Design review of a minibinder against a spore coat protein U domain-containing protein

The target was a spore coat protein U domain-containing protein from Gammaproteobacteria.

Target sequence: MFSFLPHKLCLVLSAILLSTTASISHAVTKQTFSGTQCESVYSASTVYGAGIGYQYGAIENNSSTHWGYIDCPVPRANGYSSGTIADLEVSVTDTDGGMWCTAINRNRFGDTVASETVYSTGTGDRVLDFGSVAGTAYEGYITVFCVLPKSGGKIHSIVLDLN

Starting binder sequence: MKKITTANGIEYFAVVLRFDGLLIIDLYEIESEDETEDDVEDYDEDAVIVLNSDDGKKPIGFSPADVDEEQQKLLKQAVKDADIKEYLEQ

Structure prediction before any mutation:
Amino acid sequence: MFSFLPHKLCLVLSAILLSTTASISHAVTKQTFSGTQCESVYSASTVYGAGIGYQYGAIENNSSTHWGYIDCPVPRANGYSSGTIADLEVSVTDTDGGMWCTAINRNRFGDTVASETVYSTGTGDRVLDFGSVAGTAYEGYITVFCVLPKSGGKIHSIVLDLN
Amino acid sequence: MKKITTANGIEYFAVVLRFDGLLIIDLYEIESEDETEDDVEDYDEDAVIVLNSDDGKKPIGFSPADVDEEQQKLLKQAVKDADIKEYLEQ
């Protein structure tokens, strides 16, 4: 009864292969940052900055008369070194259909390596998808600049997928 | 106070801010000879916004204001031609 020895070895090898494949996890890192890490480009003492505030984990523009100019740092976690990202998404509330943001891939000295501008195409809660914002920047970082519409335009969160 | 004129003769007051390695350029169309920089500050919702690299040479972003695509192209060219970094207050 030796015809089953290759069979038993095959089952053990299959279990080992399944265990090793189950042990290989993707270090796919999605990190979500609050819009409250963003800041107004203009001082709060100006008409452009006076309406900018923070509420419920978002930065928002409450001015009824002026757009908000917002800049957001996007930290890169876990020591990814290429300056390349898999995806960048910004979750917003657009009150007039005119919101837009520009994501800037920067080298370690802050120079622009690449940029992507995304326009909102309607009103309400939406996701602005910048894709990879491709560029080769050793130890680089991302910033996002937005123009928020009046009367409640918001940045809620930024999702960085480093893959 | 600085002005930018497109090739089709439309004039704009230009307000330039440097922030975070960017030039943010707010352009206010001049509709009459009597308009001043103070007059246009009350109507910033009418501004056309150009986002440029810090050296003033590369447009990175452009507002979706009520400016048609032809005028947007003329504005981008006029901003490139104007040496916009000299519009910063020094």

All structures and binding effects described here came from computation, not from measurement.

The first candidate made the mutation K76E in the second helix of the starting binder, where the lysine had no lasting contact with the target. It was likely a better binder, and it became the template, the best design so far and the base for further mutations. The glutamate made no lasting contact either, so the contacts did not explain the gain.

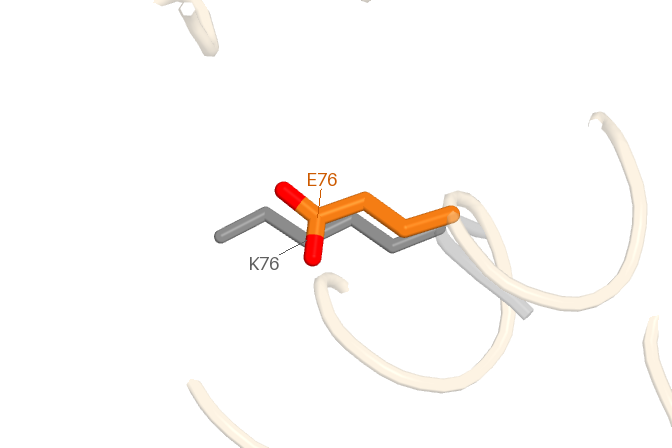
Binder mutation K76E, with the old side chain in gray and the new one in orange; target residues, blue in these close-ups, were too distant to be drawn here. Dashes in these pictures mark polar contacts in a single prediction; the discussion ignores those that don't recur across predictions.

L88V shortened a loop residue near the binder's C-terminus that had no steady partner on the target. Compared with the template, it produced tighter predicted binding and was carried forward with K76E. The valine also stayed off the target, leaving no evident cause at the interface.

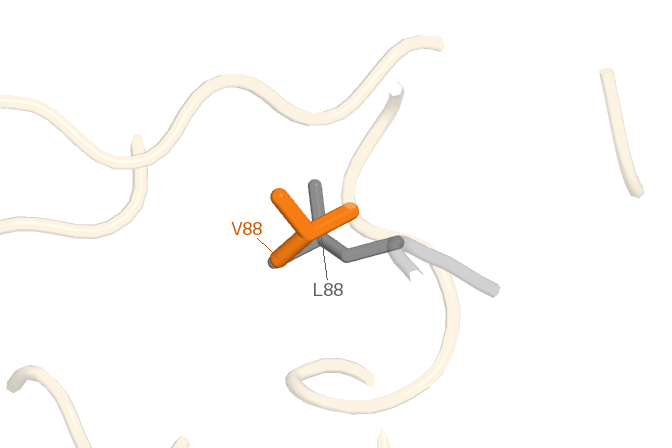
Binder mutation L88V, with no target residue near enough to draw.

D26R reversed a charge on the binder's third strand, where the aspartate had lain against target Y69 and hydrogen-bonded to it. Predicted binding went up sharply, and R26 joined the template. The arginine hydrogen-bonded to target Y42 and Y48 and rested against both, as well as Y69. The binder also shifted on the target. Its L22 met target F145, its E45 met target Y48, its D44 moved from target H66 and W67 to T65, and its I24 left target V41. Arginine's reach and flat, hydrogen-donating tip probably suited this group of tyrosines, although the new pose may have contributed too.

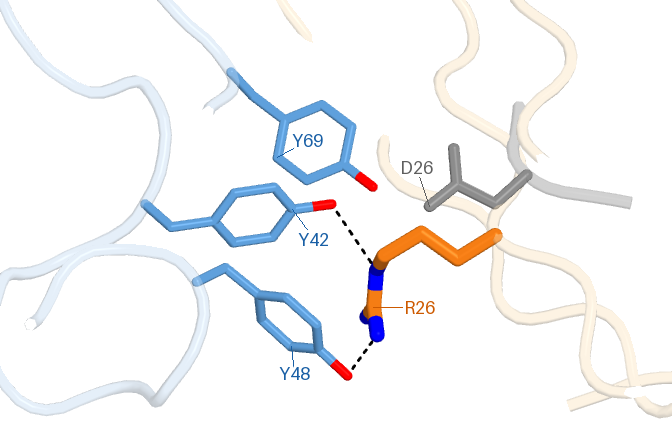
Binder mutation D26R with target Y42, Y48 and Y69.

I60T changed an isoleucine on the binder's fifth strand that had touched target T102 and made a backbone hydrogen bond to target T117. Modelled binding suffered badly, and the template kept I60. The threonine only grazed target T102, S115 and T117, and the backbone bond was gone. Farther off, binder E45 traded its contact with target Y48 and its bond to H66 for a salt bridge to K150. The larger, nonpolar isoleucine may have been needed to keep this strand seated.

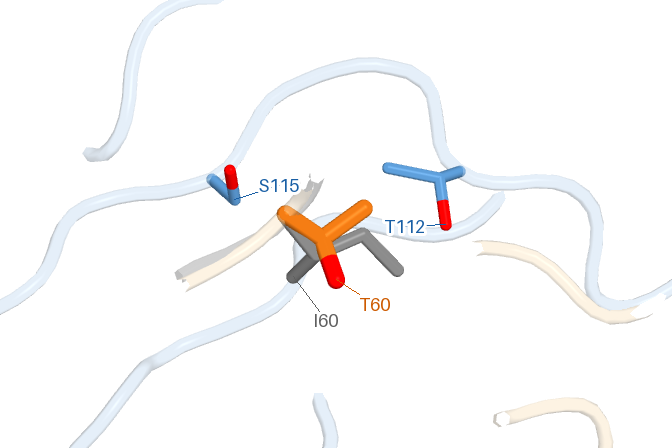
Binder mutation I60T, with the old binder laid onto the new pose, beside target T112 and S115.

E41A trimmed a glutamate in the binder's first helix that had leaned on target Y48. The mutation seemed binding-neutral in the prediction and was not kept. The alanine had no steady contact, and binder E45 stopped packing against target H66, which suggested that neither lost contact mattered much.

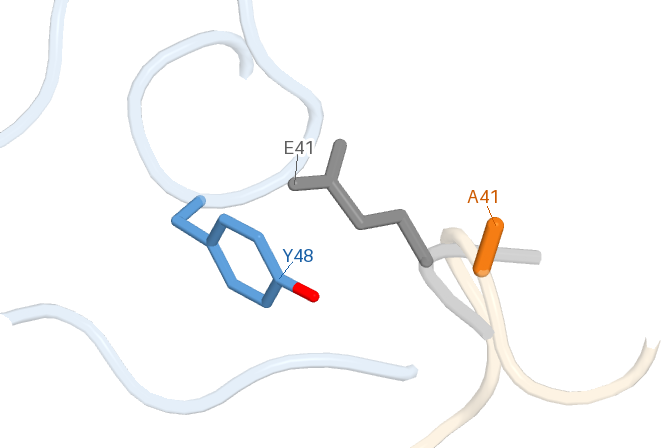
Binder mutation E41A with target Y48.

F62Q replaced a phenylalanine on the binder's fifth strand that had made backbone hydrogen bonds to target W100 and Y119. This candidate was likely a much poorer binder than the template and was set aside. The glutamine kept the bond to W100 and touched Y119 but no longer bonded to it, while binder E45 lost its packing against target Y48 and H66. A side chain can influence backbone bonds indirectly, and the ring may have held the strand in position to make both.

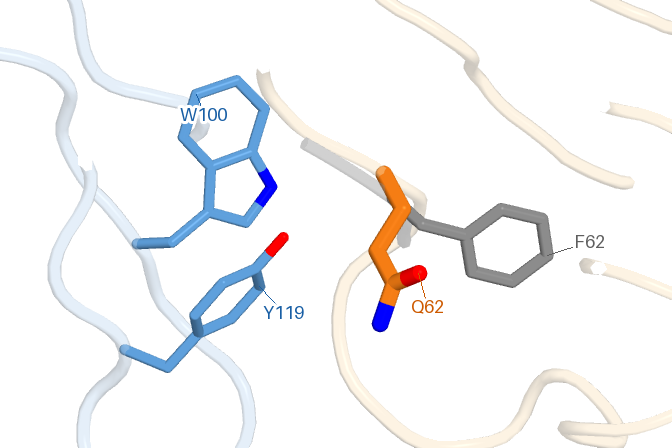
Binder mutation F62Q with target W100 and Y119.

D20L removed a charge from a binder loop. The aspartate had formed a salt bridge and a backbone hydrogen bond with target R106, while sitting close to the like-charged target D71. The mutation produced equivalent predicted binding, so the template was unchanged. The leucine retained only the backbone bond. Losing an attraction and a repulsion together may have left little net effect.

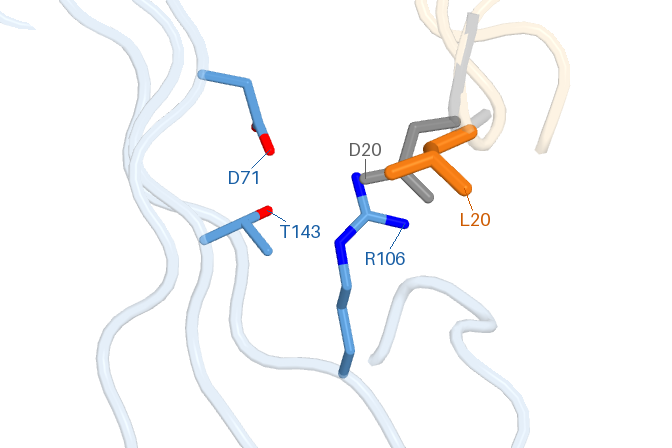
Binder mutation D20L with target D71, R106 and T143.

E45F put an aromatic ring in another binder loop, where the glutamate had nestled against target Y48, H66 and W67 and hydrogen-bonded to H66 and Y69. Computed binding went down steeply, and E45 was retained. The phenylalanine touched only Y48, and a new contact between binder A65 and target Y119 did not make up the difference. Although this patch of the target was aromatic, it apparently favored a partner that could accept hydrogen bonds from its histidine and tyrosine.

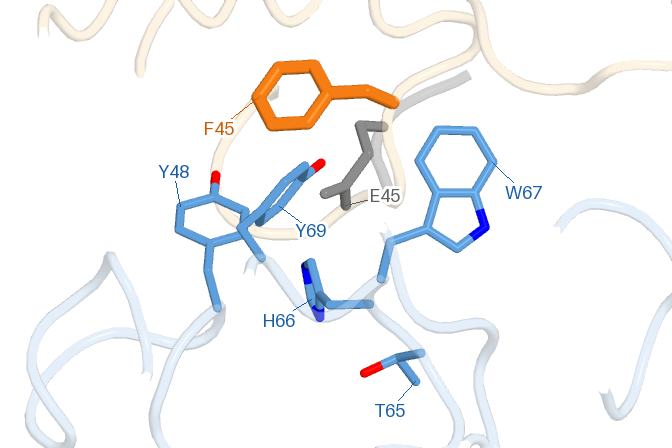
Binder mutation E45F with target Y48, T65, H66, W67 and Y69.

D20G took away the whole side chain of the binder aspartate that had paired with target R106 near target D71. Predicted binding was essentially unaffected, and the mutation was not adopted. Glycine, like leucine, preserved the backbone bond to R106. With three such different residues faring alike, the side chain here probably contributed little on balance.

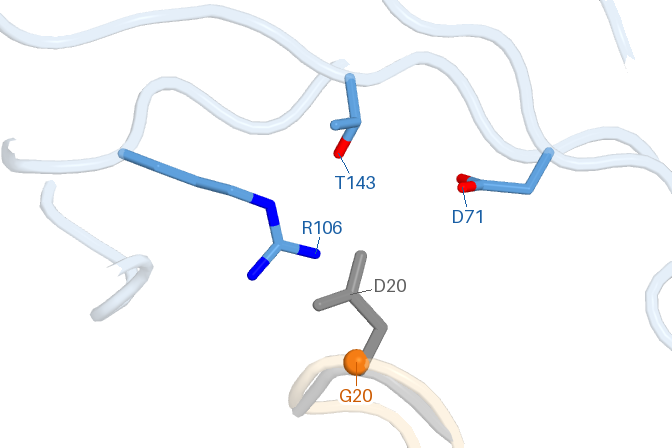
Binder mutation D20G with target D71, R106 and T143.

F19Y added a hydroxyl to a ring on the binder's second strand that had rested on target V41 and D71. It seemed to make no real difference to modelled binding, and F19 stayed. The tyrosine kept both contacts and added a hydrogen bond to D71. That bond may only have repaid the cost of taking water away from the two polar groups.

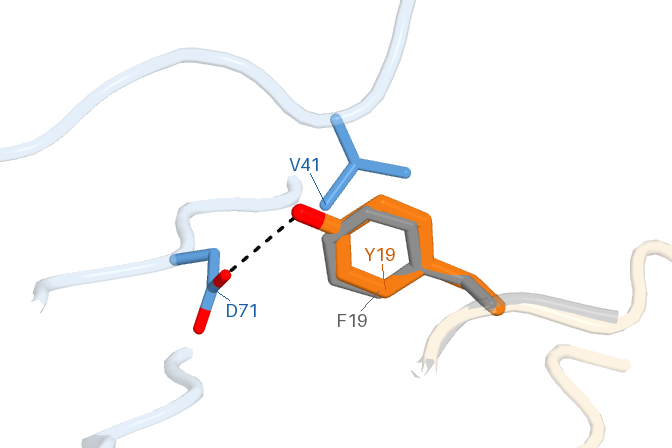
Binder mutation F19Y with target V41 and D71.

A47F enlarged a residue on the binder's fourth strand that had just brushed target W67. The candidate was predicted to be on par with the template and was not carried forward. The phenylalanine likewise only skimmed W67, so the extra bulk apparently found no additional surface to cover.

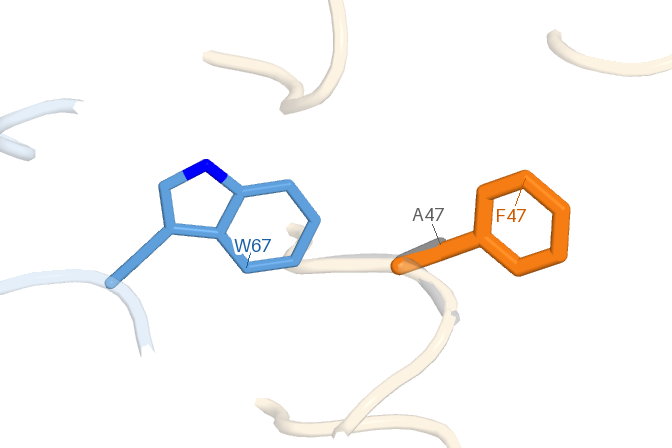
Binder mutation A47F with target W67.

R26W exchanged the binder arginine that had engaged target Y42, Y48 and Y69 for a large aromatic residue. Against the template, it produced far looser predicted binding and was dropped. The binder could not be placed on the target with confidence, so no new contacts could be assigned. A rigid indole presumably could not reproduce the arginine's reach and its hydrogen bonds to Y42 and Y48.

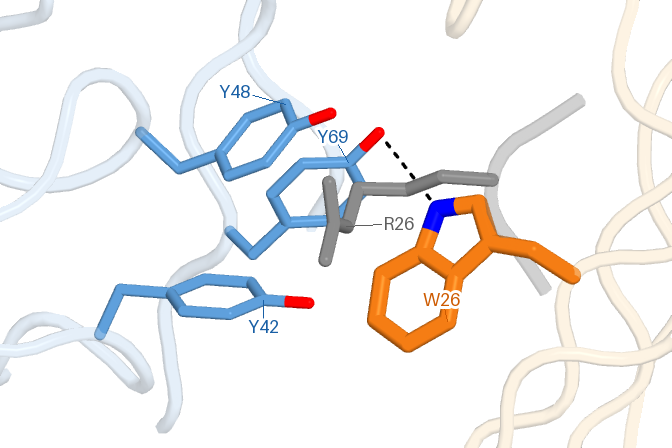
Binder mutation R26W with target Y42, Y48 and Y69.

V50W placed a tryptophan on the binder's fourth strand, where the valine had sat against target W100 and F145. Expected binding went down by a wide margin, and the template kept V50. The tryptophan touched target W100, T102, F145 and V147 and hydrogen-bonded to T102. However, binder D44 lost target T65, and binder E45 lost both its contact with target Y48 and its bond to H66. The bulky ring may have won its local contacts at the expense of the fit elsewhere.

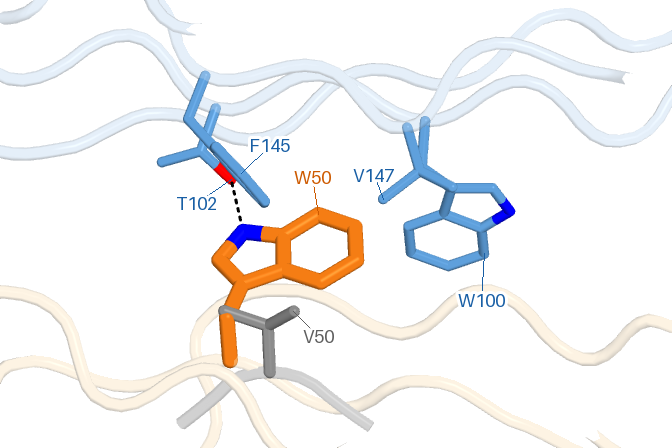
Binder mutation V50W with target W100, T102, F145 and V147.

R26L put a branched, nonpolar side chain in place of the binder arginine that had bonded to target Y42 and Y48 and lain against Y69. Predicted binding suffered heavily, and R26 remained. As with tryptophan, no reliable pose emerged for inspection. Since aspartate, tryptophan and leucine all fell well short of arginine, the site seemed to favor a long, positively charged hydrogen-bond donor over hydrophobic contact alone.

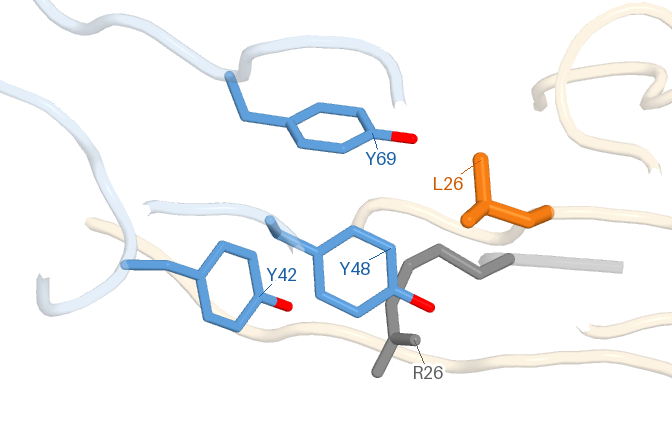
Binder mutation R26L with target Y42, Y48 and Y69.

P64Y replaced a proline on the binder's fifth strand that had pressed against target W67. It seemed to help binding in the prediction and entered the template. The tyrosine itself made only glancing contact with W67, but binder A65 now lay against that residue and binder I60 reached target W100. The benefit was probably indirect, with the removal of proline's backbone constraint letting the strand settle more closely.

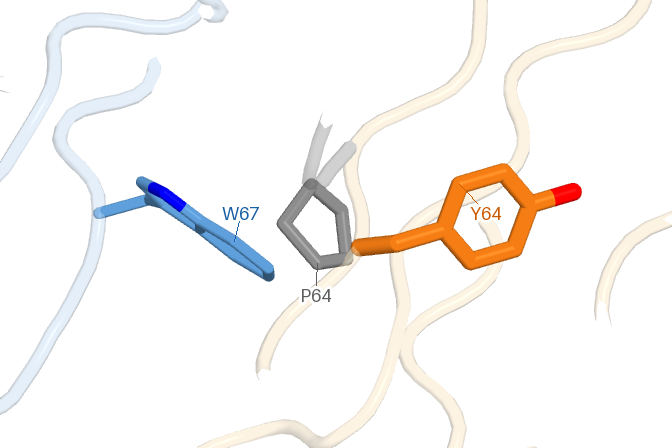
Binder mutation P64Y with target W67.

G61D added a charged side chain to the same binder strand, where the glycine had scarcely touched target W100 and Y119. The candidate was likely a far poorer binder than the template and was rejected. The aspartate contacted target W100, T117 and Y119 and hydrogen-bonded to Y119, but neighboring binder I60 lost its contact with W100 and its backbone bond to T117. Having no side chain may have been what allowed glycine to keep the strand close to the target.

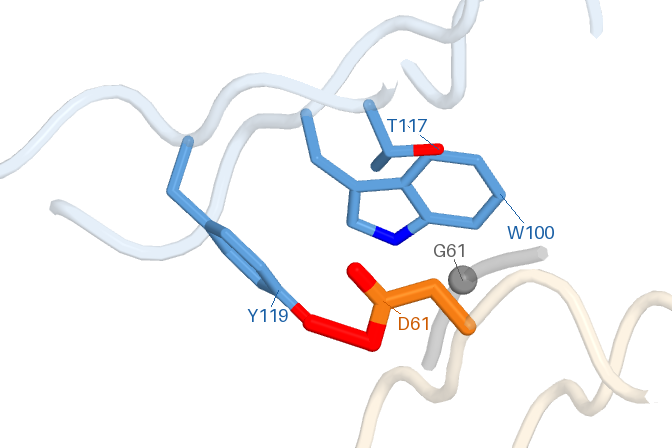
Binder mutation G61D with target W100, T117 and Y119.

The best design overall was K76E+L88V+D26R+P64Y. It was predicted to bind far better than the starting binder, and its interface was modelled with confidence.

Final binder sequence: MKKITTANGIEYFAVVLRFDGLLIIRLYEIESEDETEDDVEDYDEDAVIVLNSDDGKKPIGFSYADVDEEQQKLLEQAVKDADIKEYVEQ

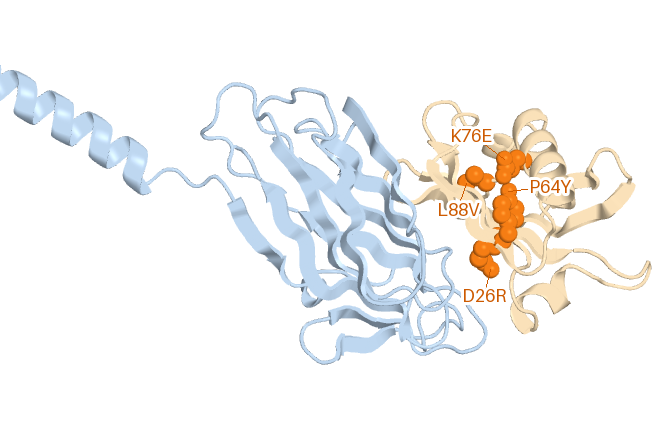
The whole final complex, with the target in pale blue, the binder in pale orange and the side chains that differ from the start as orange spheres.

The predictions favored a binder that met the target's tyrosines with hydrogen bonds. That meant arginine at binder position 26, facing target Y42, Y48 and Y69, and glutamate at 45, bonding to target H66 and Y69. They also favored a closely seated fifth strand with backbone bonds to target W100, T117 and Y119. Among the residues tried, that strand did best with nonpolar isoleucine at 60, glycine at 61, aromatic phenylalanine at 62 and tyrosine in place of proline at 64. A compact valine suited binder position 50, beside target W100. Binder L22 and I24 supplied nonpolar contact around target F145, but their importance was not tested.

Binder positions 19, 20, 41 and 47 tolerated the mutations tried without predicted gain, while E76 and V88 were favored for reasons the contacts did not reveal. The predictions argued against hydrophobic replacements at 26 and 45, great bulk at 50, and polar or charged replacements at 60 through 62. They also argued against adding contacts at one residue when the price was an existing hydrogen bond elsewhere in the interface.